Student: Which surface of the target does this nanobody cover? Both chains are numbered sequentially.

The target, a DUF4280 domain-containing protein from Bacillales: MMLALLQVLAMGLFSPEYSYVVRGATLKCSQGTDPGILNLPWCHGVYSLDKPVMNVADHVPGVNIGCFGFCKAAGGDVCVPQTFSKWTDGKHDVLIDNEHALLSRSQLVCNRSGIITIEKDGQD

The starting nanobody: QVQLQESGGGLVQAGGSLRLSCAASGSTSSIDDMGWYRQAPGKQREFVAISAPSGNPYAGSVKGRFTISRDNAKNTVYLQMNSLEPEDTAVYYCNVDAGREDYWGQGTQVTVSA

Predicted complex (target, then binder):
Amino acid sequence: MMLALLQVLAMGLFSPEYSYVVRGATLKCSQGTDPGILNLPWCHGVYSLDKPVMNVADHVPGVNIGCFGFCKAAGGDVCVPQTFSKWTDGKHDVLIDNEHALLSRSQLVCNRSGIITIEKDGQD
Amino acid sequence: QVQLQESGGGLVQAGGSLRLSCAASGSTSSIDDMGWYRQAPGKQREFVAISAPSGNPYAGSVKGRFTISRDNAKNTVYLQMNSLEPEDTAVYYCNVDAGREDYWGQGTQVTVSA
């Protein structure tokens, strides 16, 4: 048991801490009641197995970022995403359409105090 | 401290093929991604392809014509470029992400004549 746990921990330390995120990724908001889907109406021209890869500029409310159901921070009102800043922690050396590639580790701040995270990168 | 050695560039006629290689040496145990970018004269450097554990993204302009592959035992990434077009003319740069630092090759010229 201890040796197997050490092997799992060692594999985790040397495994990639991230994956590239594609259209259709599943999002979670810390203040939302429902999951969201990451959308991309016009692709950036980079693909992984025919799925378009996202960048950190793909944070526009009503275009990339939809509703997460109801918002706990807004007293239970319907979610209206206030995502006006870019995603954090993109791939600093990989530029897609002049913006850093979006990674599964990236987070997006909603001005209503929600933190949006990537639950599934969409590549499945 | 990673050193990159690129090779395989040159002059080729449209419709031809080239295979680029980039061998990494030095402190290679922390290498995650290995990939290729290109820069044509007067243009910004653009993404071509990357070999990553999570998959191999390609630029749409090269998808179906270029194939990235990797030999982890040799710490070498390859770019097989088929059906080359004059628009593929550029300096091709190898990029390696290692230990949250990235390293760039010096570039190798690819010229595709009509």

Tutor: It covers mostly loops: the target's S19 and Y20, the stretch from G45 to D50, and a charged patch around K91 and D93. The binder uses its CDR loops and framework residues such as F47 and K63. All structures and outcomes here are computed rather than measured.

Student: In the first trial, how does P57V+N95Y change affinity?

Tutor: It probably lowers it. P57 in CDR2 rests against the target's Y20, while N95 in CDR3 only grazes the target's D93. The variant cannot be placed reliably, and neither substitution can be blamed individually.

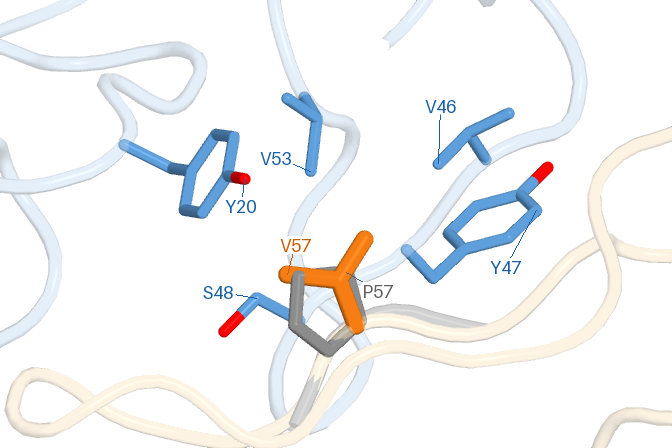
P57V near target Y20, V46 and V53, with the old side chain gray, the new one orange and target residues blue. Here and below, any dashes link polar atoms that lie close in one sampled model; a bond that most other predictions lack is treated as absent in the text.

Student: My colleague thinks P57F+Y58R binds more poorly than the starting design. Is that true?

Tutor: The prediction agrees. Besides P57's contact with target Y20, this involves CDR2's Y58, whose backbone hydrogen-bonds to that of target Y47. No dependable binding position emerges to show which change matters.

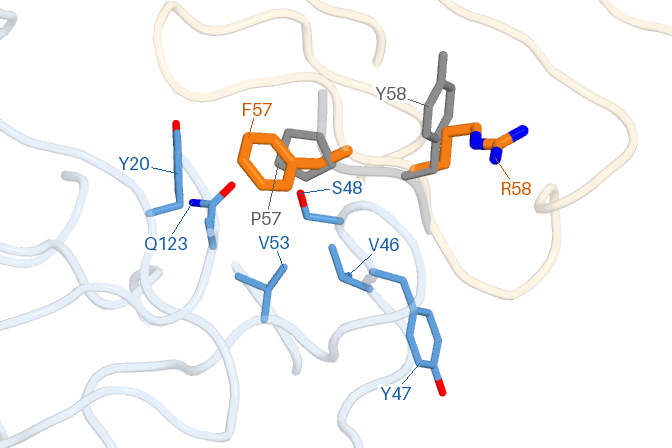
P57F+Y58R near target Y20, V46 and Y47.

Student: Would N56R count as affinity maturation?

Tutor: No, predicted affinity erodes. N56 in CDR2 merely brushes the target's Y47 and S48, yet arginine leaves the binder's placement uncertain. Such faint contacts don't explain the loss.

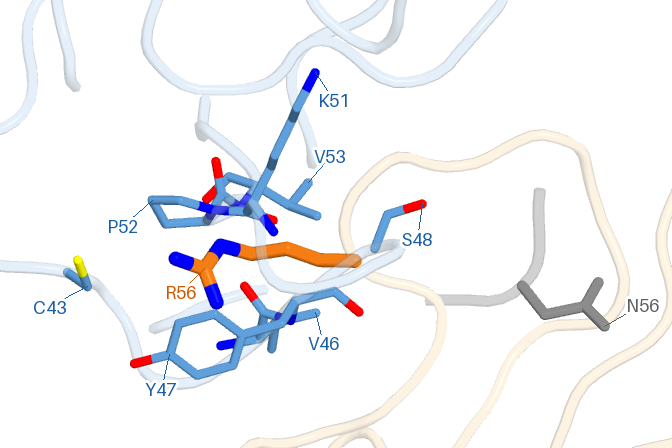
N56R laid onto the earlier design's pose, near target V46, Y47 and S48.

Student: In which direction does P53L+S54V push binding?

Tutor: Nowhere much, by prediction. In CDR2, L53 gives up proline's faint contact with target P16. V54 still lies against target S19 and adds contact with Q123, including a hydrogen bond from its own backbone. These bring no net gain, so the starting design stays.

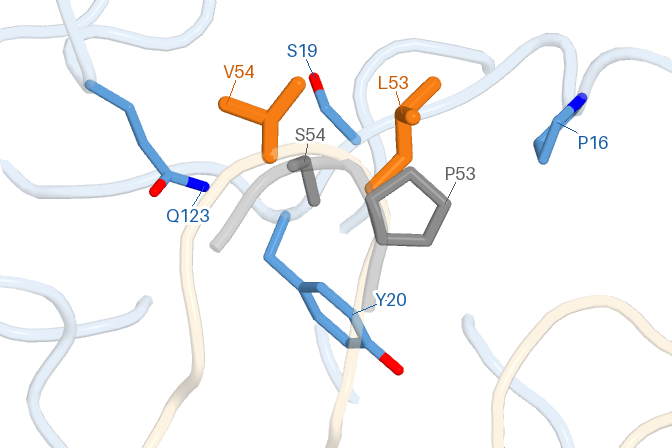
P53L+S54V near target P16, S19 and Q123.

Student: Is P53F+N56T predicted to be an improvement?

Tutor: No, a step backward. Both original residues make only glancing contacts, P53 with target P16 and N56 with target Y47 and S48. The variant has no trustworthy placement, and the cause is unclear.

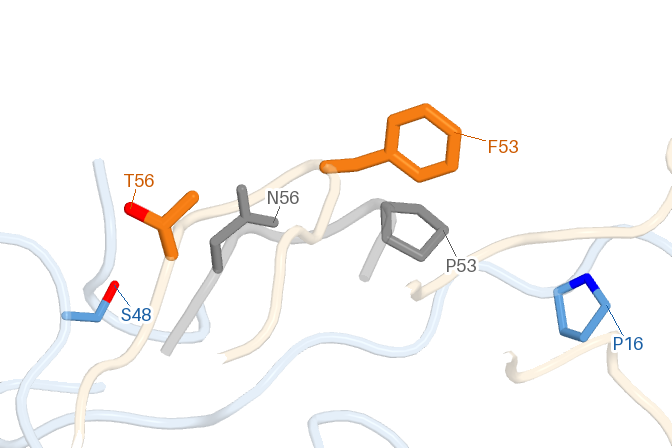
P53F+N56T near target P16 and S48.

Student: How does S54R change affinity?

Tutor: It probably raises it greatly. Serine lies against target S19. Arginine keeps that contact and reaches the target's D121 and D124, forming salt bridges, while the binder's I50 settles against target Y20. A long, positive side chain seems to suit this acidic tail. This becomes the best design so far, and later trials carry R54.

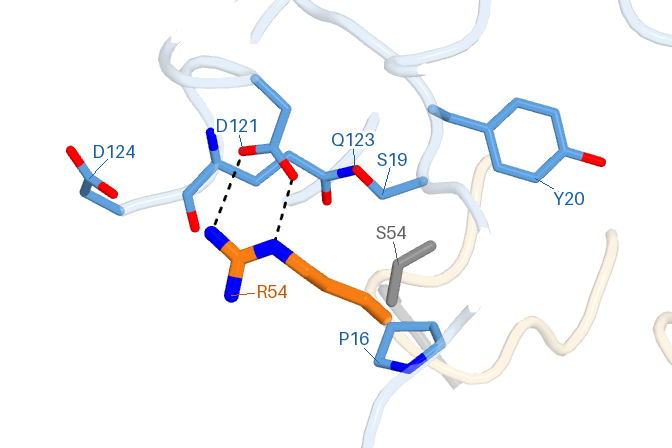
S54R near target S19, D121 and D124.

Student: My colleague expects adding P53R to weaken binding. Does it?

Tutor: No, predicted binding is comparable. Neither proline nor arginine keeps steady contact with the target here, so the charge apparently finds no partner. A backbone hydrogen bond from the binder's R100 to target H92 disappears with little apparent cost. P53 stays.

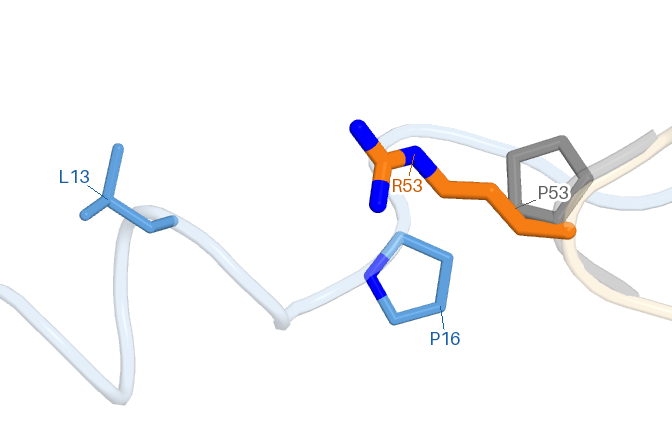
P53R near target L13 and P16.

Student: With R54 present, does N56R mature affinity?

Tutor: No, predicted affinity erodes sharply. Asparagine still just skims target Y47 and S48, and arginine again leaves the complex poorly defined. R54 does not rescue it.

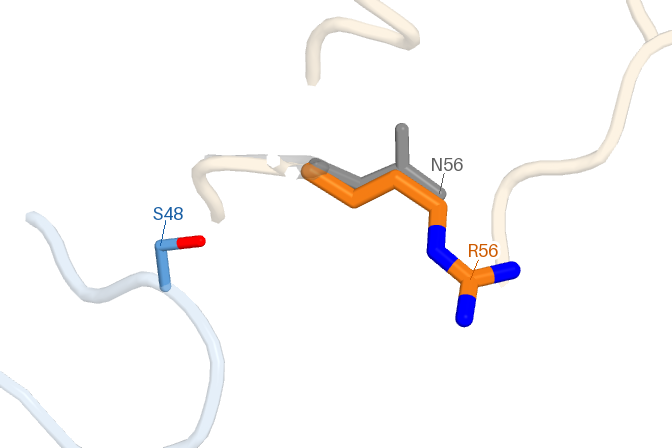
N56R near target S48.

Student: Which way does Y58D push binding?

Tutor: Far downward, in the prediction. Y58 pairs its backbone with target Y47. Aspartate could in principle do likewise, yet no reliable arrangement emerges, hinting that the side chain matters too.

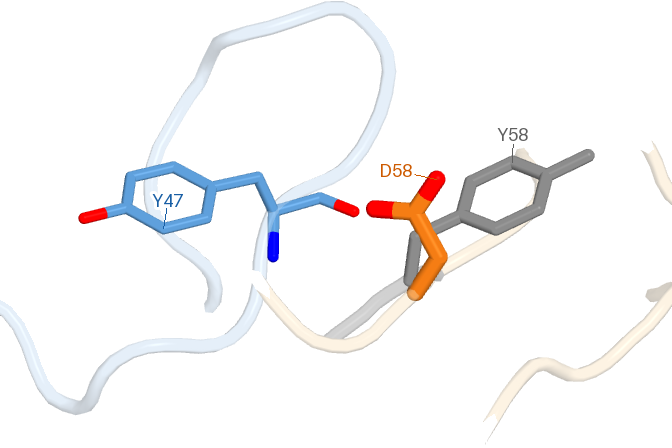
Y58D near target Y47.

Student: Is D97Y predicted to improve on the best design so far?

Tutor: No, it is a step back. D97 in CDR3 forms a salt bridge with target K91, though it sits near the like-charged target D93. Tyrosine still touches D93 and removes the repulsion, but forfeits the bridge. The binder's D32 gains a hydrogen bond to target Y18, while R100 loses its bond to target H92. The bridge seems worth the repulsion.

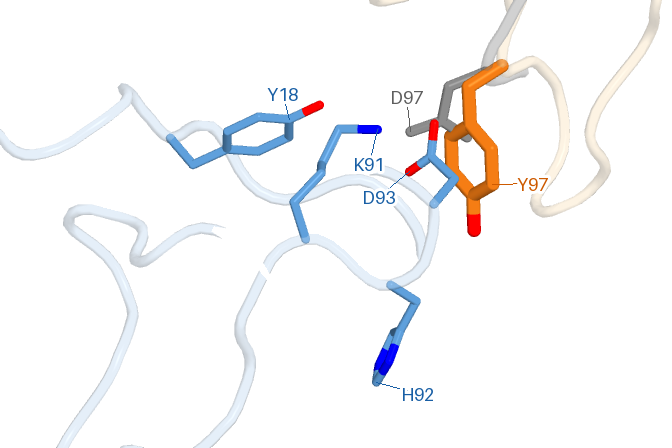
D97Y near target Y18, K91, H92 and D93.

Student: What does Y58N do to affinity?

Tutor: It probably lowers it greatly. Asparagine retains the backbone pairing with target Y47 and even adds a hydrogen bond to that backbone. However, the binder's I50, K63 and R100 lose their contacts with target Y20, Y47 and H92, respectively. Tyrosine may help support the wider interface.

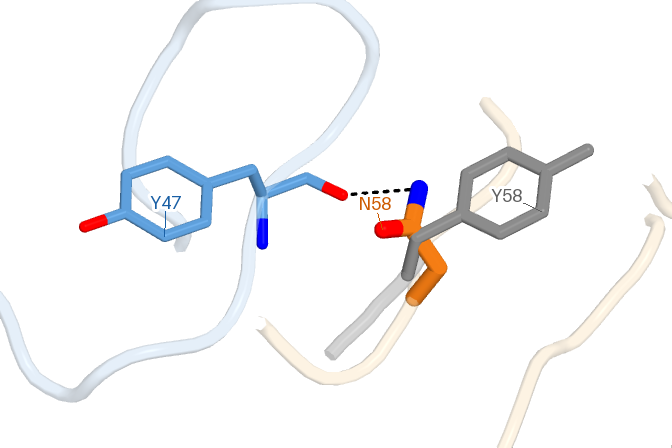
Y58N near target Y47.

Student: Is my colleague right that P57A binds more poorly than the best design so far?

Tutor: Yes, far more poorly by prediction. Proline leans on target Y20, whereas with alanine the binder finds no convincing position. Alanine may offer too little nonpolar surface, or lack proline's stiffening of the loop.

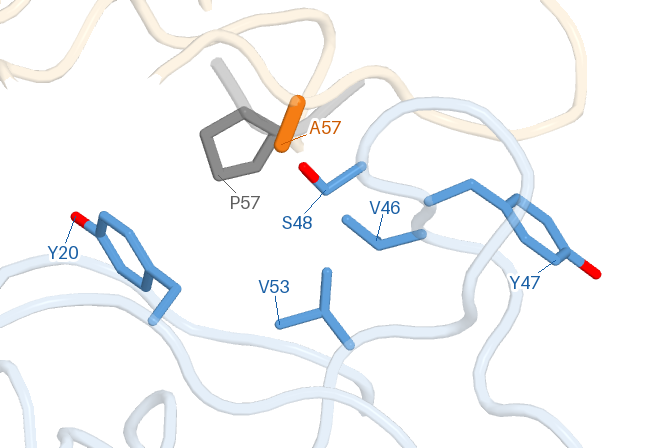
P57A near target Y20, V46 and V53.

Student: Would D33F be an affinity-maturing substitution?

Tutor: No, computed affinity falls steeply. D33 in CDR1 hydrogen-bonds to target Y20 and forms a salt bridge with target K91. Phenylalanine can do neither, which plausibly explains why the model cannot settle on a complex.

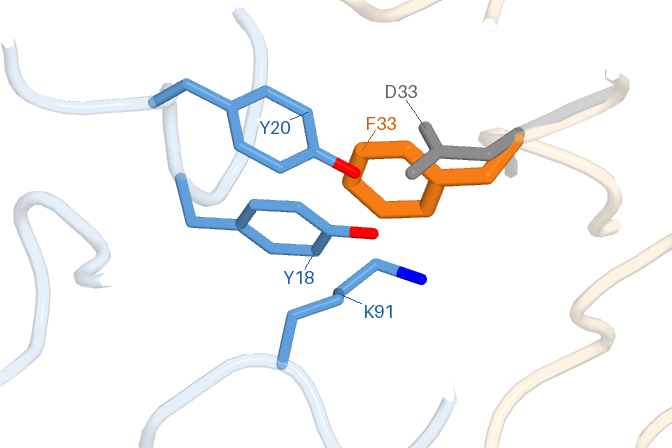
D33F laid onto the earlier design's pose, near target Y18, Y20 and K91.

Student: Where does Y58N+R100L push binding?

Tutor: Steeply down, by prediction. R100 in CDR3 bonds through its backbone to target H92 but sits near the positive target R105. Leucine would remove that repulsion, yet the variant's placement is unreliable. Since Y58N already fares badly alone, we learn little about R100L.

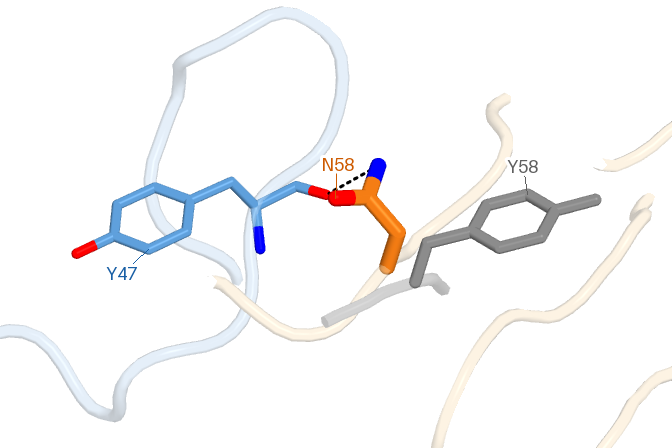
Y58N near target Y47.

Student: Is N56R+P57L predicted to beat the best design so far?

Tutor: Yes, it is an improvement, and both substitutions carry forward. R56 only grazes the target's Y47, S48 and L49. L57 keeps proline's contact with target Y20 and extends to V46, S48 and V53, although the binder's I50 leaves target Y20 and R100 loses its bond to target H92. Since N56R alone fares badly, leucine filling this largely nonpolar patch is a plausible explanation, but P57L is not tested alone.

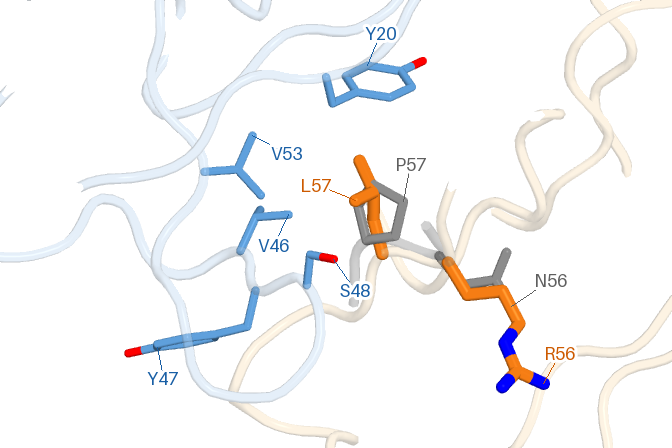
N56R+P57L near target Y20, V46, S48 and V53.

Student: How does D33Y affect affinity?

Tutor: It probably reduces it greatly. Aspartate nestles against target Y20, hydrogen-bonds to it and pairs with target K91. Tyrosine has a hydroxyl but is bulky and uncharged, and the binder's position becomes uncertain, as with phenylalanine.

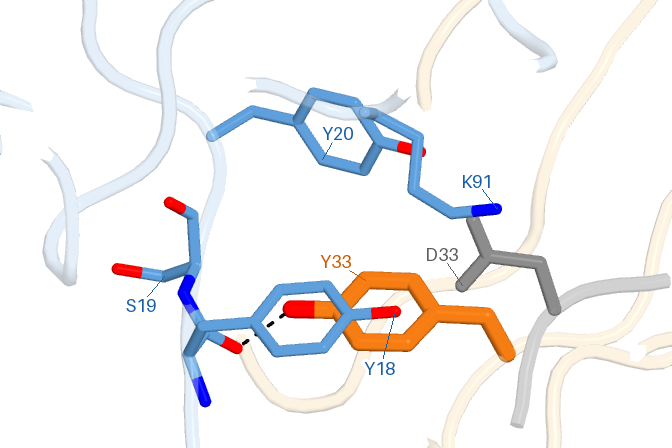
D33Y near target Y18, Y20 and K91.

Student: My colleague suspects D102L weakens binding. Is that so?

Tutor: No, it is predicted to bind more strongly. In the best design so far, D102 in CDR3 sits close to the target's D93, negative beside negative. Leucine rests against D93 instead, so relief of repulsion is a likely reason. L102 is kept.

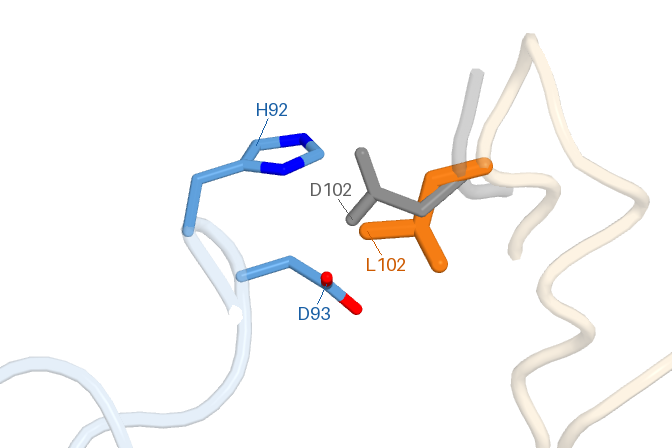
D102L near target H92 and D93.

Student: Does D33N mature affinity?

Tutor: No, predicted affinity drops sharply. Asparagine preserves the hydrogen bond to target Y20 but loses the snug contact with it. The binder's D32 gains a salt bridge with target K91, while R54 loses contact with target Q123 and K63 fits less closely against target D50. Even a similar shape falls short, suggesting the charge matters, although D33 itself no longer bridges to K91 in the best design so far.

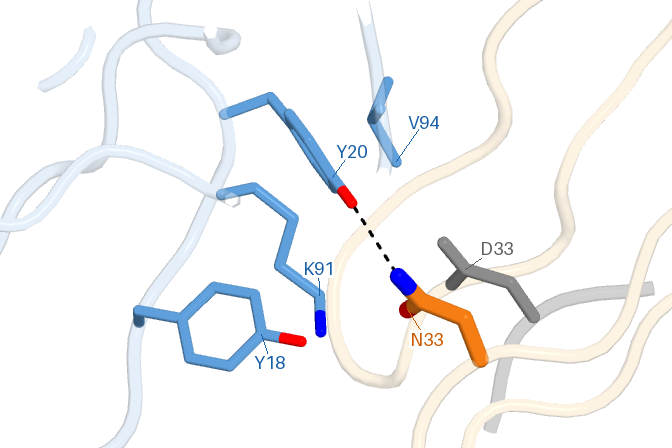
D33N near target Y18, Y20 and K91.

Student: In which direction does G55D+L102I move binding?

Tutor: Downward, by prediction. G55 in CDR2 hardly meets target Q123, whereas aspartate hydrogen-bonds to it and to the backbone of target Y20. I102 touches target D93 as leucine does, and the binder's Y37 gains a hydrogen bond to that residue's backbone. But R54 loses its salt bridge with target D121 and its contacts with S19 and Q123. The new acid may disturb the neighbouring arginine, though the two substitutions are not separated.

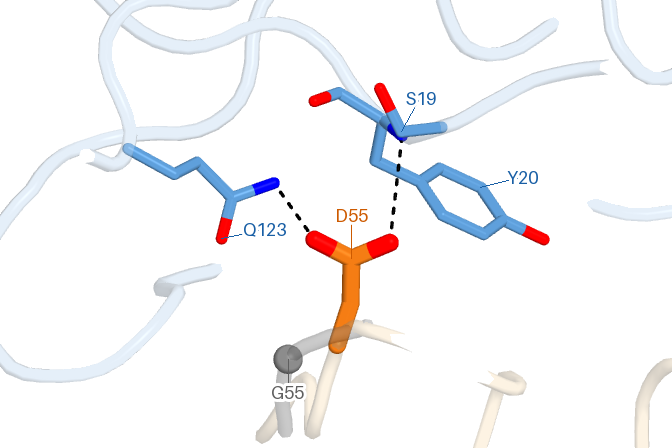
G55D near target S19, Y20 and Q123.

Student: Which design is best overall, and what does this target want from a binder?

Tutor: The best carries S54R+N56R+P57L+D102L. It is predicted to bind far better than the start, with a confidently modelled interface.

Its sequence: QVQLQESGGGLVQAGGSLRLSCAASGSTSSIDDMGWYRQAPGKQREFVAISAPRGRLYAGSVKGRFTISRDNAKNTVYLQMNSLEPEDTAVYYCNVDAGRELYWGQGTQVTVSA

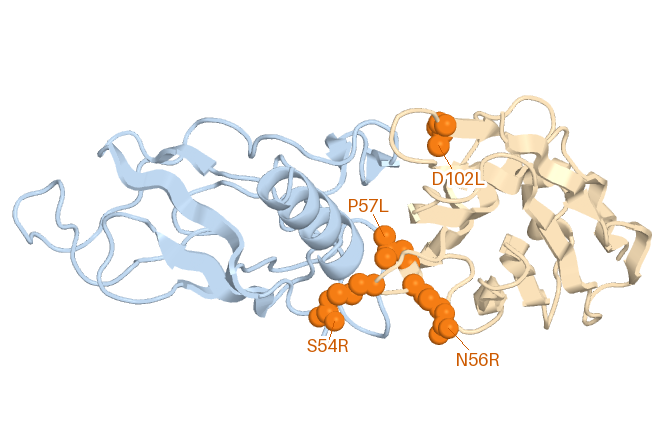
The final complex, with the target pale blue, the binder pale orange and side chains that differ from the start as orange spheres.

Tutor: The predictions favor a long, positive side chain at binder position 54, reaching the target's D121 and D124. At 57 they favor leucine against target Y20, V46 and V53, seen only together with R56. At 102 they favor leucine over an acid beside target D93.

They also favor keeping the binder's D33 at target Y20, D97 paired with target K91, and tyrosine at 58, whose backbone pairs with target Y47. The framework contributes too, with F47 against target V46, G60 bonded to the backbone of target G45, and K63 bridging to target D50. Position 53 offers no evident gain.

They disfavor aromatic or neutral replacements for D33, tyrosine at 97, small polar residues at 58, alanine at 57, and R56 while proline remains at 57. A new hydrogen bond is a poor trade when established contacts are lost with it.